# Reshaping a minibinder against a Paenibacillus KTSC domain-containing protein

Target sequence: MKPNMLFIGSKQIDYVQYDEASGQLYIHYATGRTDAYCSVSPHWYERLLHSENRYDDVVQLTVRSRSESSDQRAVSVDRGSRSN

Starting binder, 84 residues: SELVFNADNPEELVDQIARVMQEASRMIQSPDFSARDRRRVRRWIRQLRRVIRREERITDDPEIRDKLRRFKLVLRLFEEEINQ

Computed backbone of the complex, before any changes:
């Protein structure tokens, strides 16, 4: 099943993709970099879907994850065959 | 269902486009996403592409041009999602 895609459209973040099966959130930055965050609950993603300020919620996730545990962040490698 | 953009400058236009793309993304992710909604989003994608390409040609601001280019890439992802 393909990850759910949600448009952000801010200066720094274009969109995110959520894979419910793995609990991973992929953040697609304006620079073309993609970062992955593990242990993201479906409840959190559902709230993001209806959020009035999706950018702030995503940024808060990245900050909280770095503060609580660096091991929660999976490193993504962008490959040319998968870039837009 | 017809999109109307009333912007005094390119930054306002980009913000208006982003808001429509945010709503389209929410509709696509909705469990209630109907055949009527699919037709509406498909029409919005066509209208957005037309507006984006026009502004891309006339804007002198490279940051605006780059953001519009990235919006076009996301619209292609929307189209792929709704045509499955």
């Amino acid at each position: 099943m393909k990850p759910n895609m949600l448009f952000i459209g801010s200066k720094q973040i274009d969109y995110v993709q959520y894979d419910e099966a793995s609990g991973q959130l992929y953040i697609h930055y304006a620079t073309g970099r993609t970062d992955a965050y593990c242990s993201v609950s479906p409840h959190w993603y559902e709230r993001l879907l209806h959020s009035e300020n999706r950018y702030d919620d995503v940024v808060q996730l990245t900050v909280r994850s770095r503060s609580e545990s660096s091991d929660q962040r999976a490193v993504s490698v962008d490959r040319g065959s998968r870039s837009n | 269902s017809e999109l109307v953009f009333n912007a005094d400058n390119p930054e306002e236009l980009v913000d208006q486009i982003a808001r429509v793309m945010q709503e389209a993304s929410r509709m696509i992710q909705s469990p209630d996403f109907s055949a009527r909604d699919r037709r509406r989003v498909r029409r919005w994608i066509r209208q957005l592409r037309r507006v984006i390409r026009r502004e891309e040609r006339i804007t002198d601001d490279p940051e605006i041009r780059d953001k519009l280019r990235r919006f076009k890439l996301v619209l292609r992802l929307f189209e792929e999602e709704i045509n499955q």

The site on this KTSC domain-containing protein includes strand residues M5, F7, D14 and Y15 and the adjoining loops. Binder M21, Q22 and S25 in helix 1, with F71, V74 and F78 in helix 3, surround target F7. Nearby, binder K67 hydrogen-bonds to the backbone of target G9, and binder R70 forms a salt bridge with target D14.

Each round alters the best design so far, called the reference. All structures, gains, losses and neutral effects are computed estimates, not measurements.

## Round 1: Q22E, F71V, L77F

Predicted affinity falls sharply with Q22E in helix 1 and F71V and L77F in helix 3. In the reference, binder Q22 and F71 lie against target F7, and binder L77 against target Y15. The variant cannot be placed reliably. Losing an aromatic ring and adding charge beside a hydrophobic residue may both contribute.

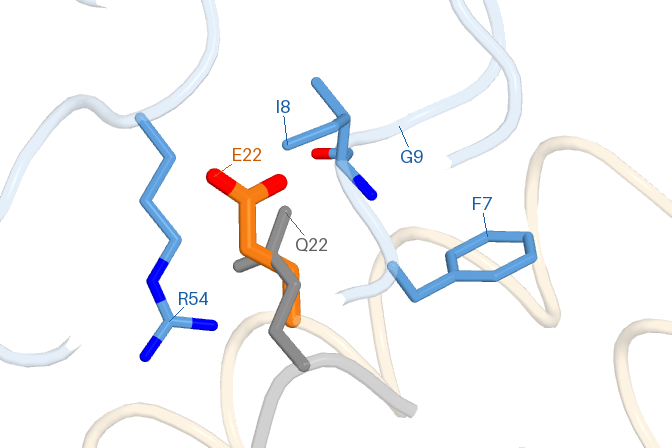
Q22E near target F7, I8 and R54, with the old side chain gray, the new one orange and target residues blue. Dashes in these pictures mark polar contacts in a single prediction; the text follows the consensus of the predictions, so the two can differ.

## Round 2: Q29L, L77H, F78L

Combining Q29L, L77H and F78L gives a large predicted loss. Binder Q29, in helix 1, hydrogen-bonds to the backbone of target M5, which a leucine side chain cannot do. The other changes put a polar ring by target Y15 and reduce the bulk over target M5 and F7. No dependable complex emerges to distinguish these possible costs.

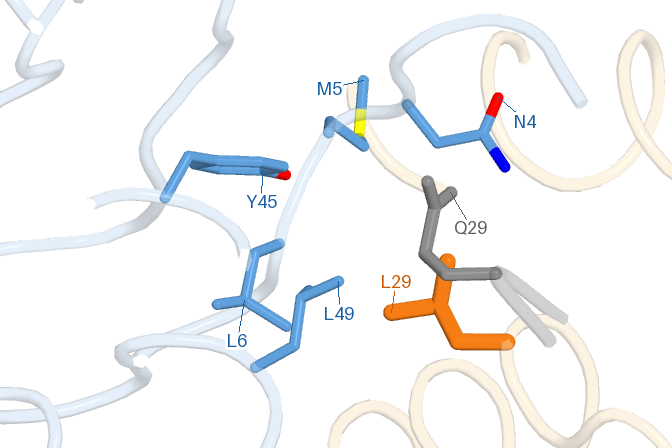
Q29L with target N4, M5, Y45 and L49.

## Round 3: R26Y, V74L, F78V

R26Y, V74L and F78V make a far poorer predicted binder. Binder R26, in helix 1, only grazes target L49 and R54, whereas binder V74 and F78 both meet target F7. Enlarging one of that pair while shrinking the other may spoil the fit, although the variant's placement is uncertain.

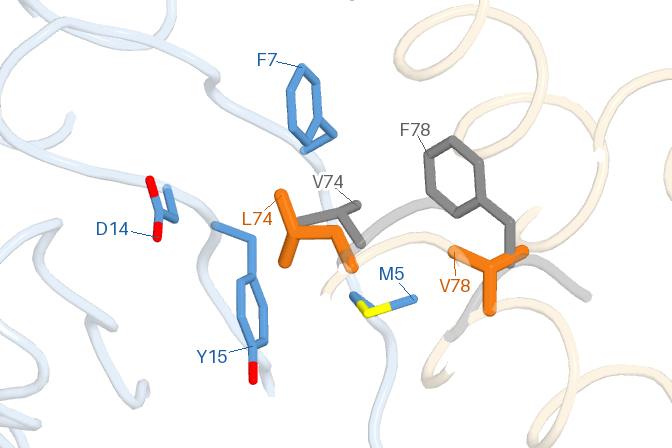
V74L and F78V with target M5, F7, D14 and Y15.

## Round 4: F71L, F78Y, E81I

The helix 3 changes F71L, F78Y and E81I are predicted to be strongly deleterious. They remove a ring beside target F7, add a hydroxyl to a hydrophobic contact, and replace a glutamate that brushes target M5. Burying a hydroxyl without a partner is generally costly, but there is no trustworthy structure to confirm that here.

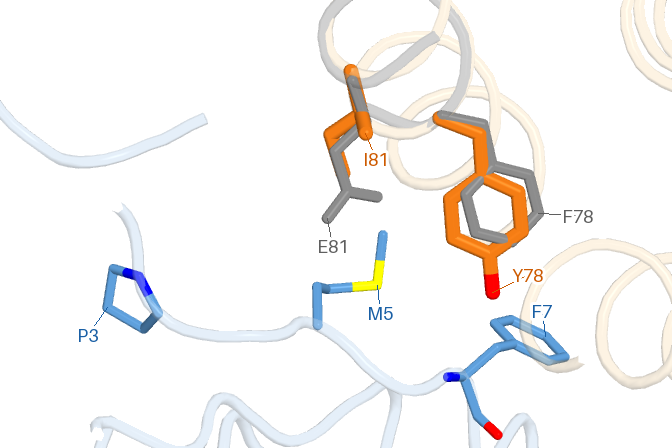
F78Y and E81I laid onto the reference pose, near target P3, M5 and F7.

## Round 5: Q29Y, F78Y

With Q29Y and F78Y, predicted affinity again falls steeply. Binder Q29 fits against target N4 and L49 while bonding to the target backbone, a role that a bulky tyrosine may fill poorly. The new contacts are unresolved. Suspicion of F78Y grows, though neither this round nor the previous one isolates it.

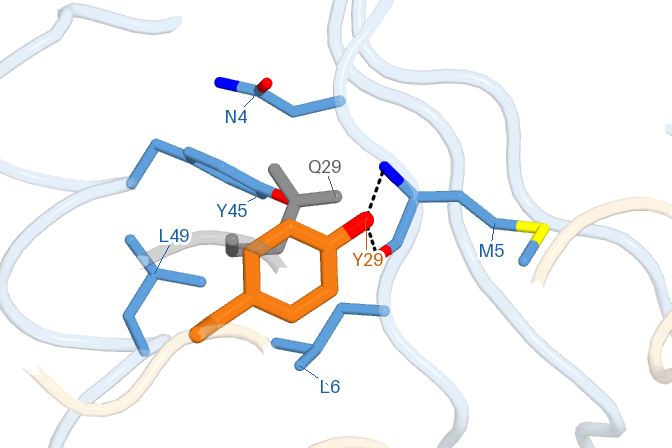
Q29Y with target N4, M5, Y45 and L49.

## Round 6: A18P, M21H, K67M

A large predicted loss follows A18P, M21H and K67M. Proline may distort helix 1 near target F7 and G9, histidine makes a contact with target F7 more polar, and methionine cannot reproduce the lysine's hydrogen bond to target G9. Without a reliable binding geometry, each explanation is tentative. The starting design remains the reference.

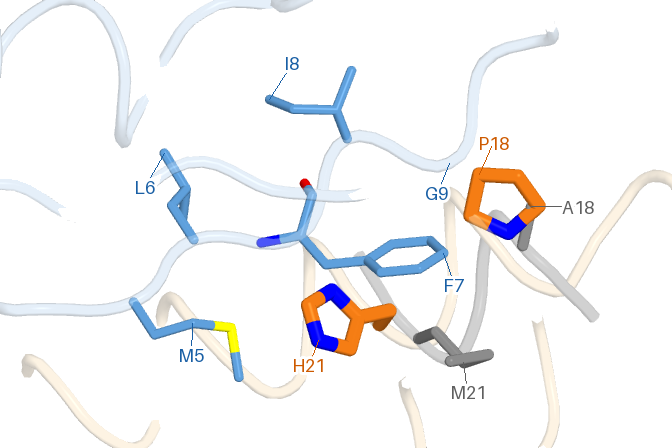
M21H and A18P laid onto the reference pose, along target M5 to G9.

## Round 7: F71Y, V74A

Predicted affinity rises greatly with F71Y and V74A, both in helix 3. Binder Y71 keeps the aromatic contact with target F7 and adds a hydrogen bond to the backbone of target G9. Binder A74 touches target M5 as well as F7, suggesting that the smaller side chain lets the helix settle closer.

Elsewhere, binder Q29 and E81 gain hydrogen bonds to target Y45 and the M5 backbone, respectively, while binder S25 loses its bond to that backbone. The two changes share the credit, and both enter the new reference.

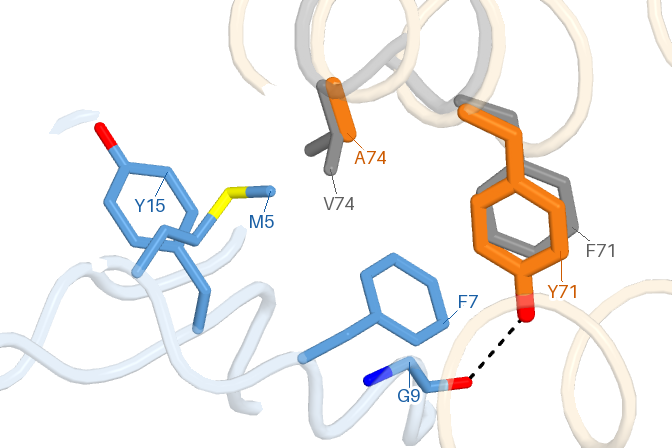
V74A and F71Y with target M5, F7, G9 and Y15.

## Round 8: K67R, L73T, R76S

K67R, L73T and R76S, all in helix 3, yield a better predicted binder. Binder K67 only skims the target's G9 to K11 loop in the reference. Arginine hydrogen-bonds to the backbone of target S10, rests against target A30 and forms a salt bridge with target D14. Its broad, charged tip suits this mix of backbone and carboxylate partners.

The binder shifts, bringing its V14, I17 and I28 to target G9, F7 and M1, respectively, while its Q22 loses earlier contacts. Binder positions 73 and 76 make no lasting contact before or after, so K67R is the likeliest contributor, though it is not isolated. All three changes are carried forward.

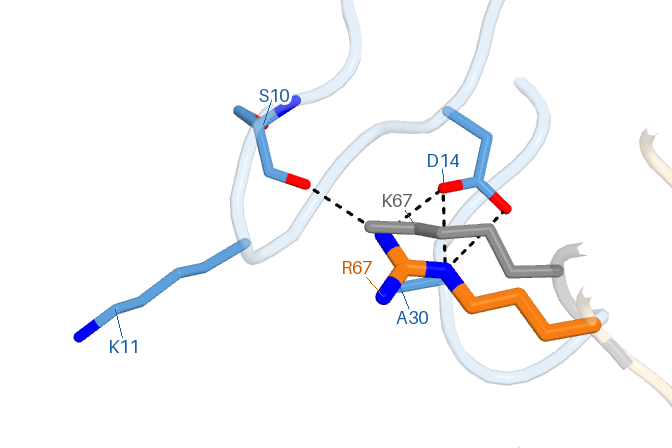
K67R with target S10, K11, D14 and A30, the old binder laid onto the new pose.

## Round 9: Q16E, E63A, E79Q

Together, Q16E in helix 1 and E63A and E79Q in helix 3 are predicted to be neutral. Neither the old nor the new side chains engage the target consistently, which probably explains why altering their charges matters little. The reference is unchanged.

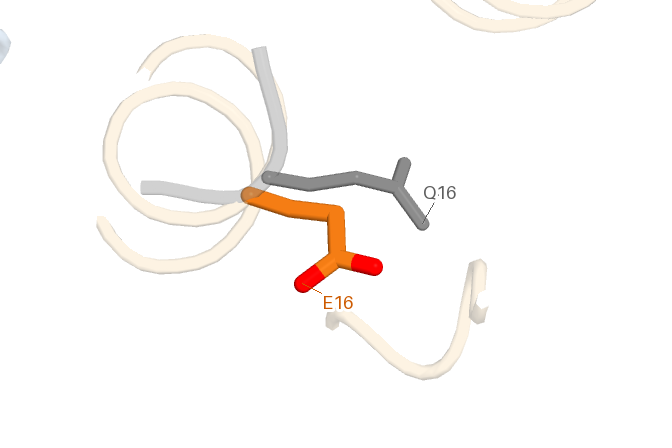
Q16E, with no target residue close enough to be drawn.

## Round 10: Q22R, E81M

Q22R with E81M produces a predicted loss. Binder R22 trades the glutamine's bond to the target F7 backbone for one to target I8, and leans on both residues. Binder M81 gives up hydrogen bonding with target N4 for a nonpolar contact with target M5. The binder also moves, losing the contacts that its V14, I17 and I28 gain in round 8. The new interactions apparently fail to compensate.

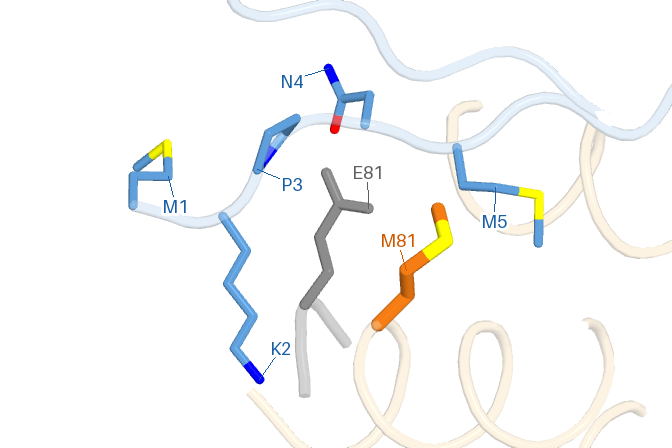
E81M beside target residues M1 to M5.

## Round 11: R70W, Y71M, F78M

Predicted affinity falls heavily with R70W, Y71M and F78M. In the reference, binder R70 bonds to the backbone of target A30, and binder Y71 now bonds to target D14 while touching target F7. The changes probably disrupt these polar links, and they remove aromatic rings from around target F7. No credible arrangement is found for the variant.

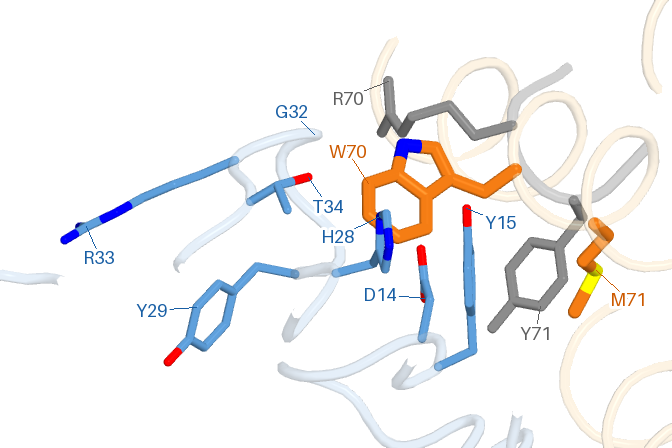
Y71M and R70W laid onto the reference pose, near target D14, Y15 and G32.

## Round 12: R70V, L75V, E81V

R70V, L75V and E81V give a much poorer predicted binder. Valine cannot replace the side-chain hydrogen bonds to target A30 and N4, and it has less reach than binder L75 toward target F7. Its branching near the backbone could also destabilize helix 3. The complex is too uncertain to separate these effects.

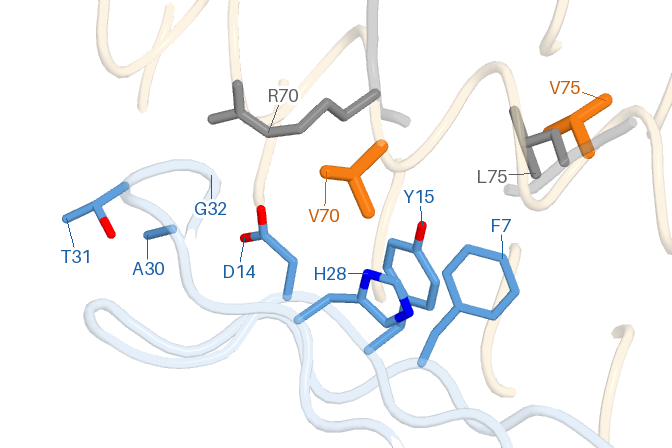
R70V and L75V laid onto the reference pose, near target F7, D14, A30 and G32.

## Round 13: Q29G, E81M

Predicted affinity holds about level with Q29G and E81M. Glycine largely gives up the glutamine's contact with target P3, while binder M81 leaves target N4 to lie against target P3 and M5. The methionine may cover the vacated surface, and new contacts from binder A18 and Q22 to target F7 may offset losses elsewhere in helix 1. Neither change is kept.

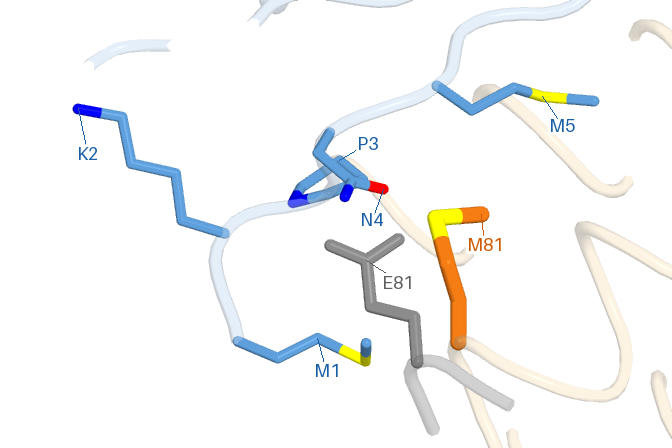
E81M with target P3, N4 and M5.

## Round 14: Q22R, E80Q

Pairing Q22R with E80Q is predicted to be highly deleterious. Binder R22 again meets target F7 and I8, while binder position 80, in helix 3, has no stable contact in either form. The binder shifts and loses contacts made by its V14, I17 and I28. This resembles round 10, and the contacts do not explain why the loss is larger.

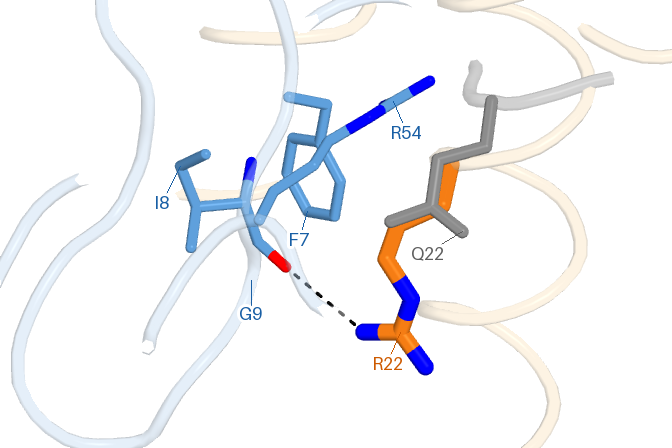
Q22R with target F7, I8, G9 and R54.

## Round 15: Q22R, Q29G

Q22R with Q29G leaves predicted affinity essentially unchanged. Binder R22 bonds to the backbone of target I8 and G9, while binder G29 scarcely reaches target P3. The same V14, I17 and I28 contacts disappear from the binder, so their loss alone cannot explain rounds 10 and 14. The effect of Q22R seems to depend on its companions. The reference stands.

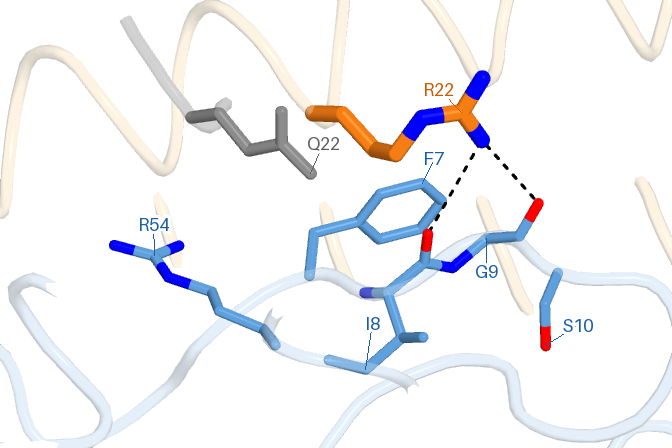
Q22R with target F7 to S10 and R54.

## Round 16: L77M, F78I, Q84R

L77M, F78I and Q84R are predicted to be neutral as a set. In a shifted pose, binder I78 keeps target M5 but loses F7, while binder M77 reaches target Y15 as well as M5. Binder R84, in the terminal loop, approaches the like-charged target K2. Gains and costs may cancel, and the changes are not adopted. Phenylalanine at binder position 78 is evidently replaceable in this setting.

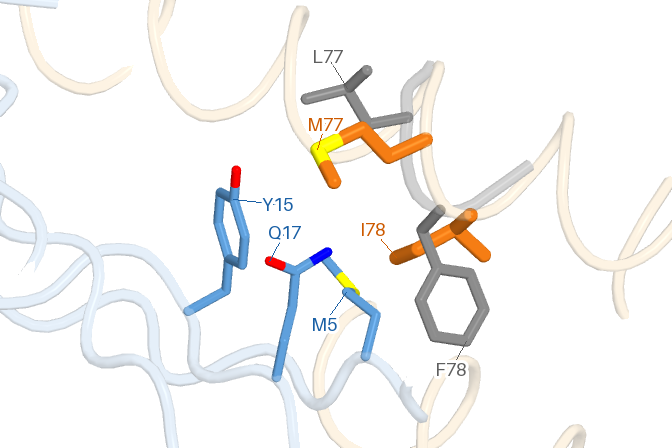
L77M and F78I with target M5, Y15 and Q17, the old binder laid onto the new pose.

## Round 17: R67K, A74G

R67K and A74G bring a severe predicted loss, and the binder has no well-defined placement. Lysine may not maintain the arginine's links to target S10 and D14. Glycine removes the methyl group facing target F7 and Y15 and tends to loosen helices. Since lysine is tolerated in round 7, A74G is the stronger suspect, though this is an inference.

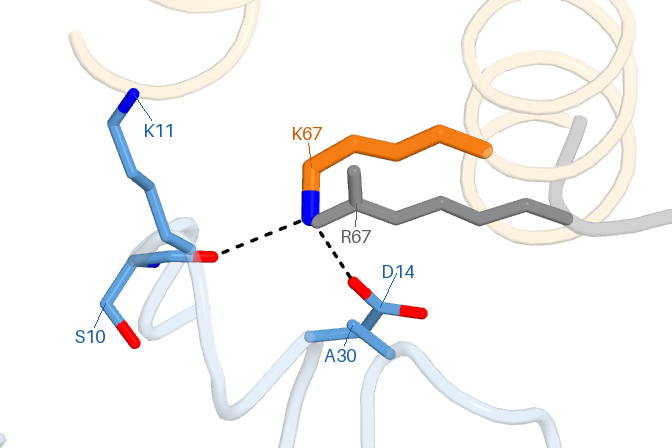
R67K with target S10, K11, D14 and A30.

## The resulting design

The best design is the round 8 reference, a far better predicted binder than the start. It carries K67R, F71Y, L73T, V74A and R76S.

Final sequence: SELVFNADNPEELVDQIARVMQEASRMIQSPDFSARDRRRVRRWIRQLRRVIRREERITDDPEIRDRLRRYKTALSLFEEEINQ

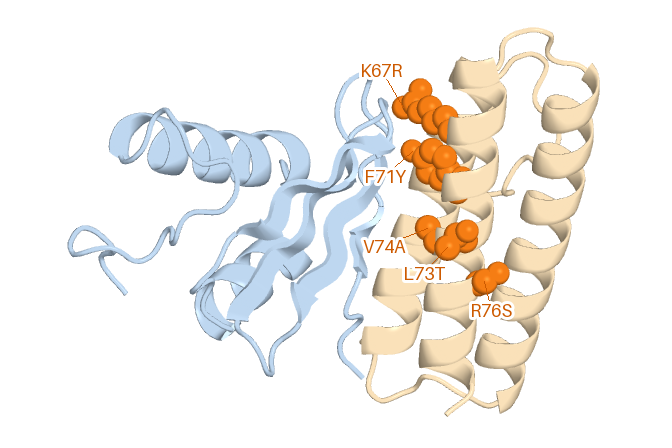
The final complex, with the target pale blue, the binder pale orange and side chains that differ from the start as orange spheres.

## What this target wants from a binder

The predictions favor a hydrophobic enclosure for target F7, built from binder I17, M21, Y71, A74, L75 and F78, with binder L77 and F78 covering target M5. They prefer tyrosine at 71, which offers both a ring and a hydrogen bond, paired with a small alanine at 74.

Around this core they favor polar side chains, notably binder R67 facing target D14 and the S10 backbone. Binder Q22, R70 and E81 add hydrogen bonds to target F7, A30 and N4, respectively. Binder positions 22, 29, 77, 78 and 81 accept substitutes in some combinations, without predicted gain.

The predictions argue against combinations that remove the ring at binder position 71, put leucine or glycine at 74, add a hydroxyl at 78, replace R70 or introduce proline into helix 1. Because every round combines changes, these warnings apply most firmly to the combinations tried.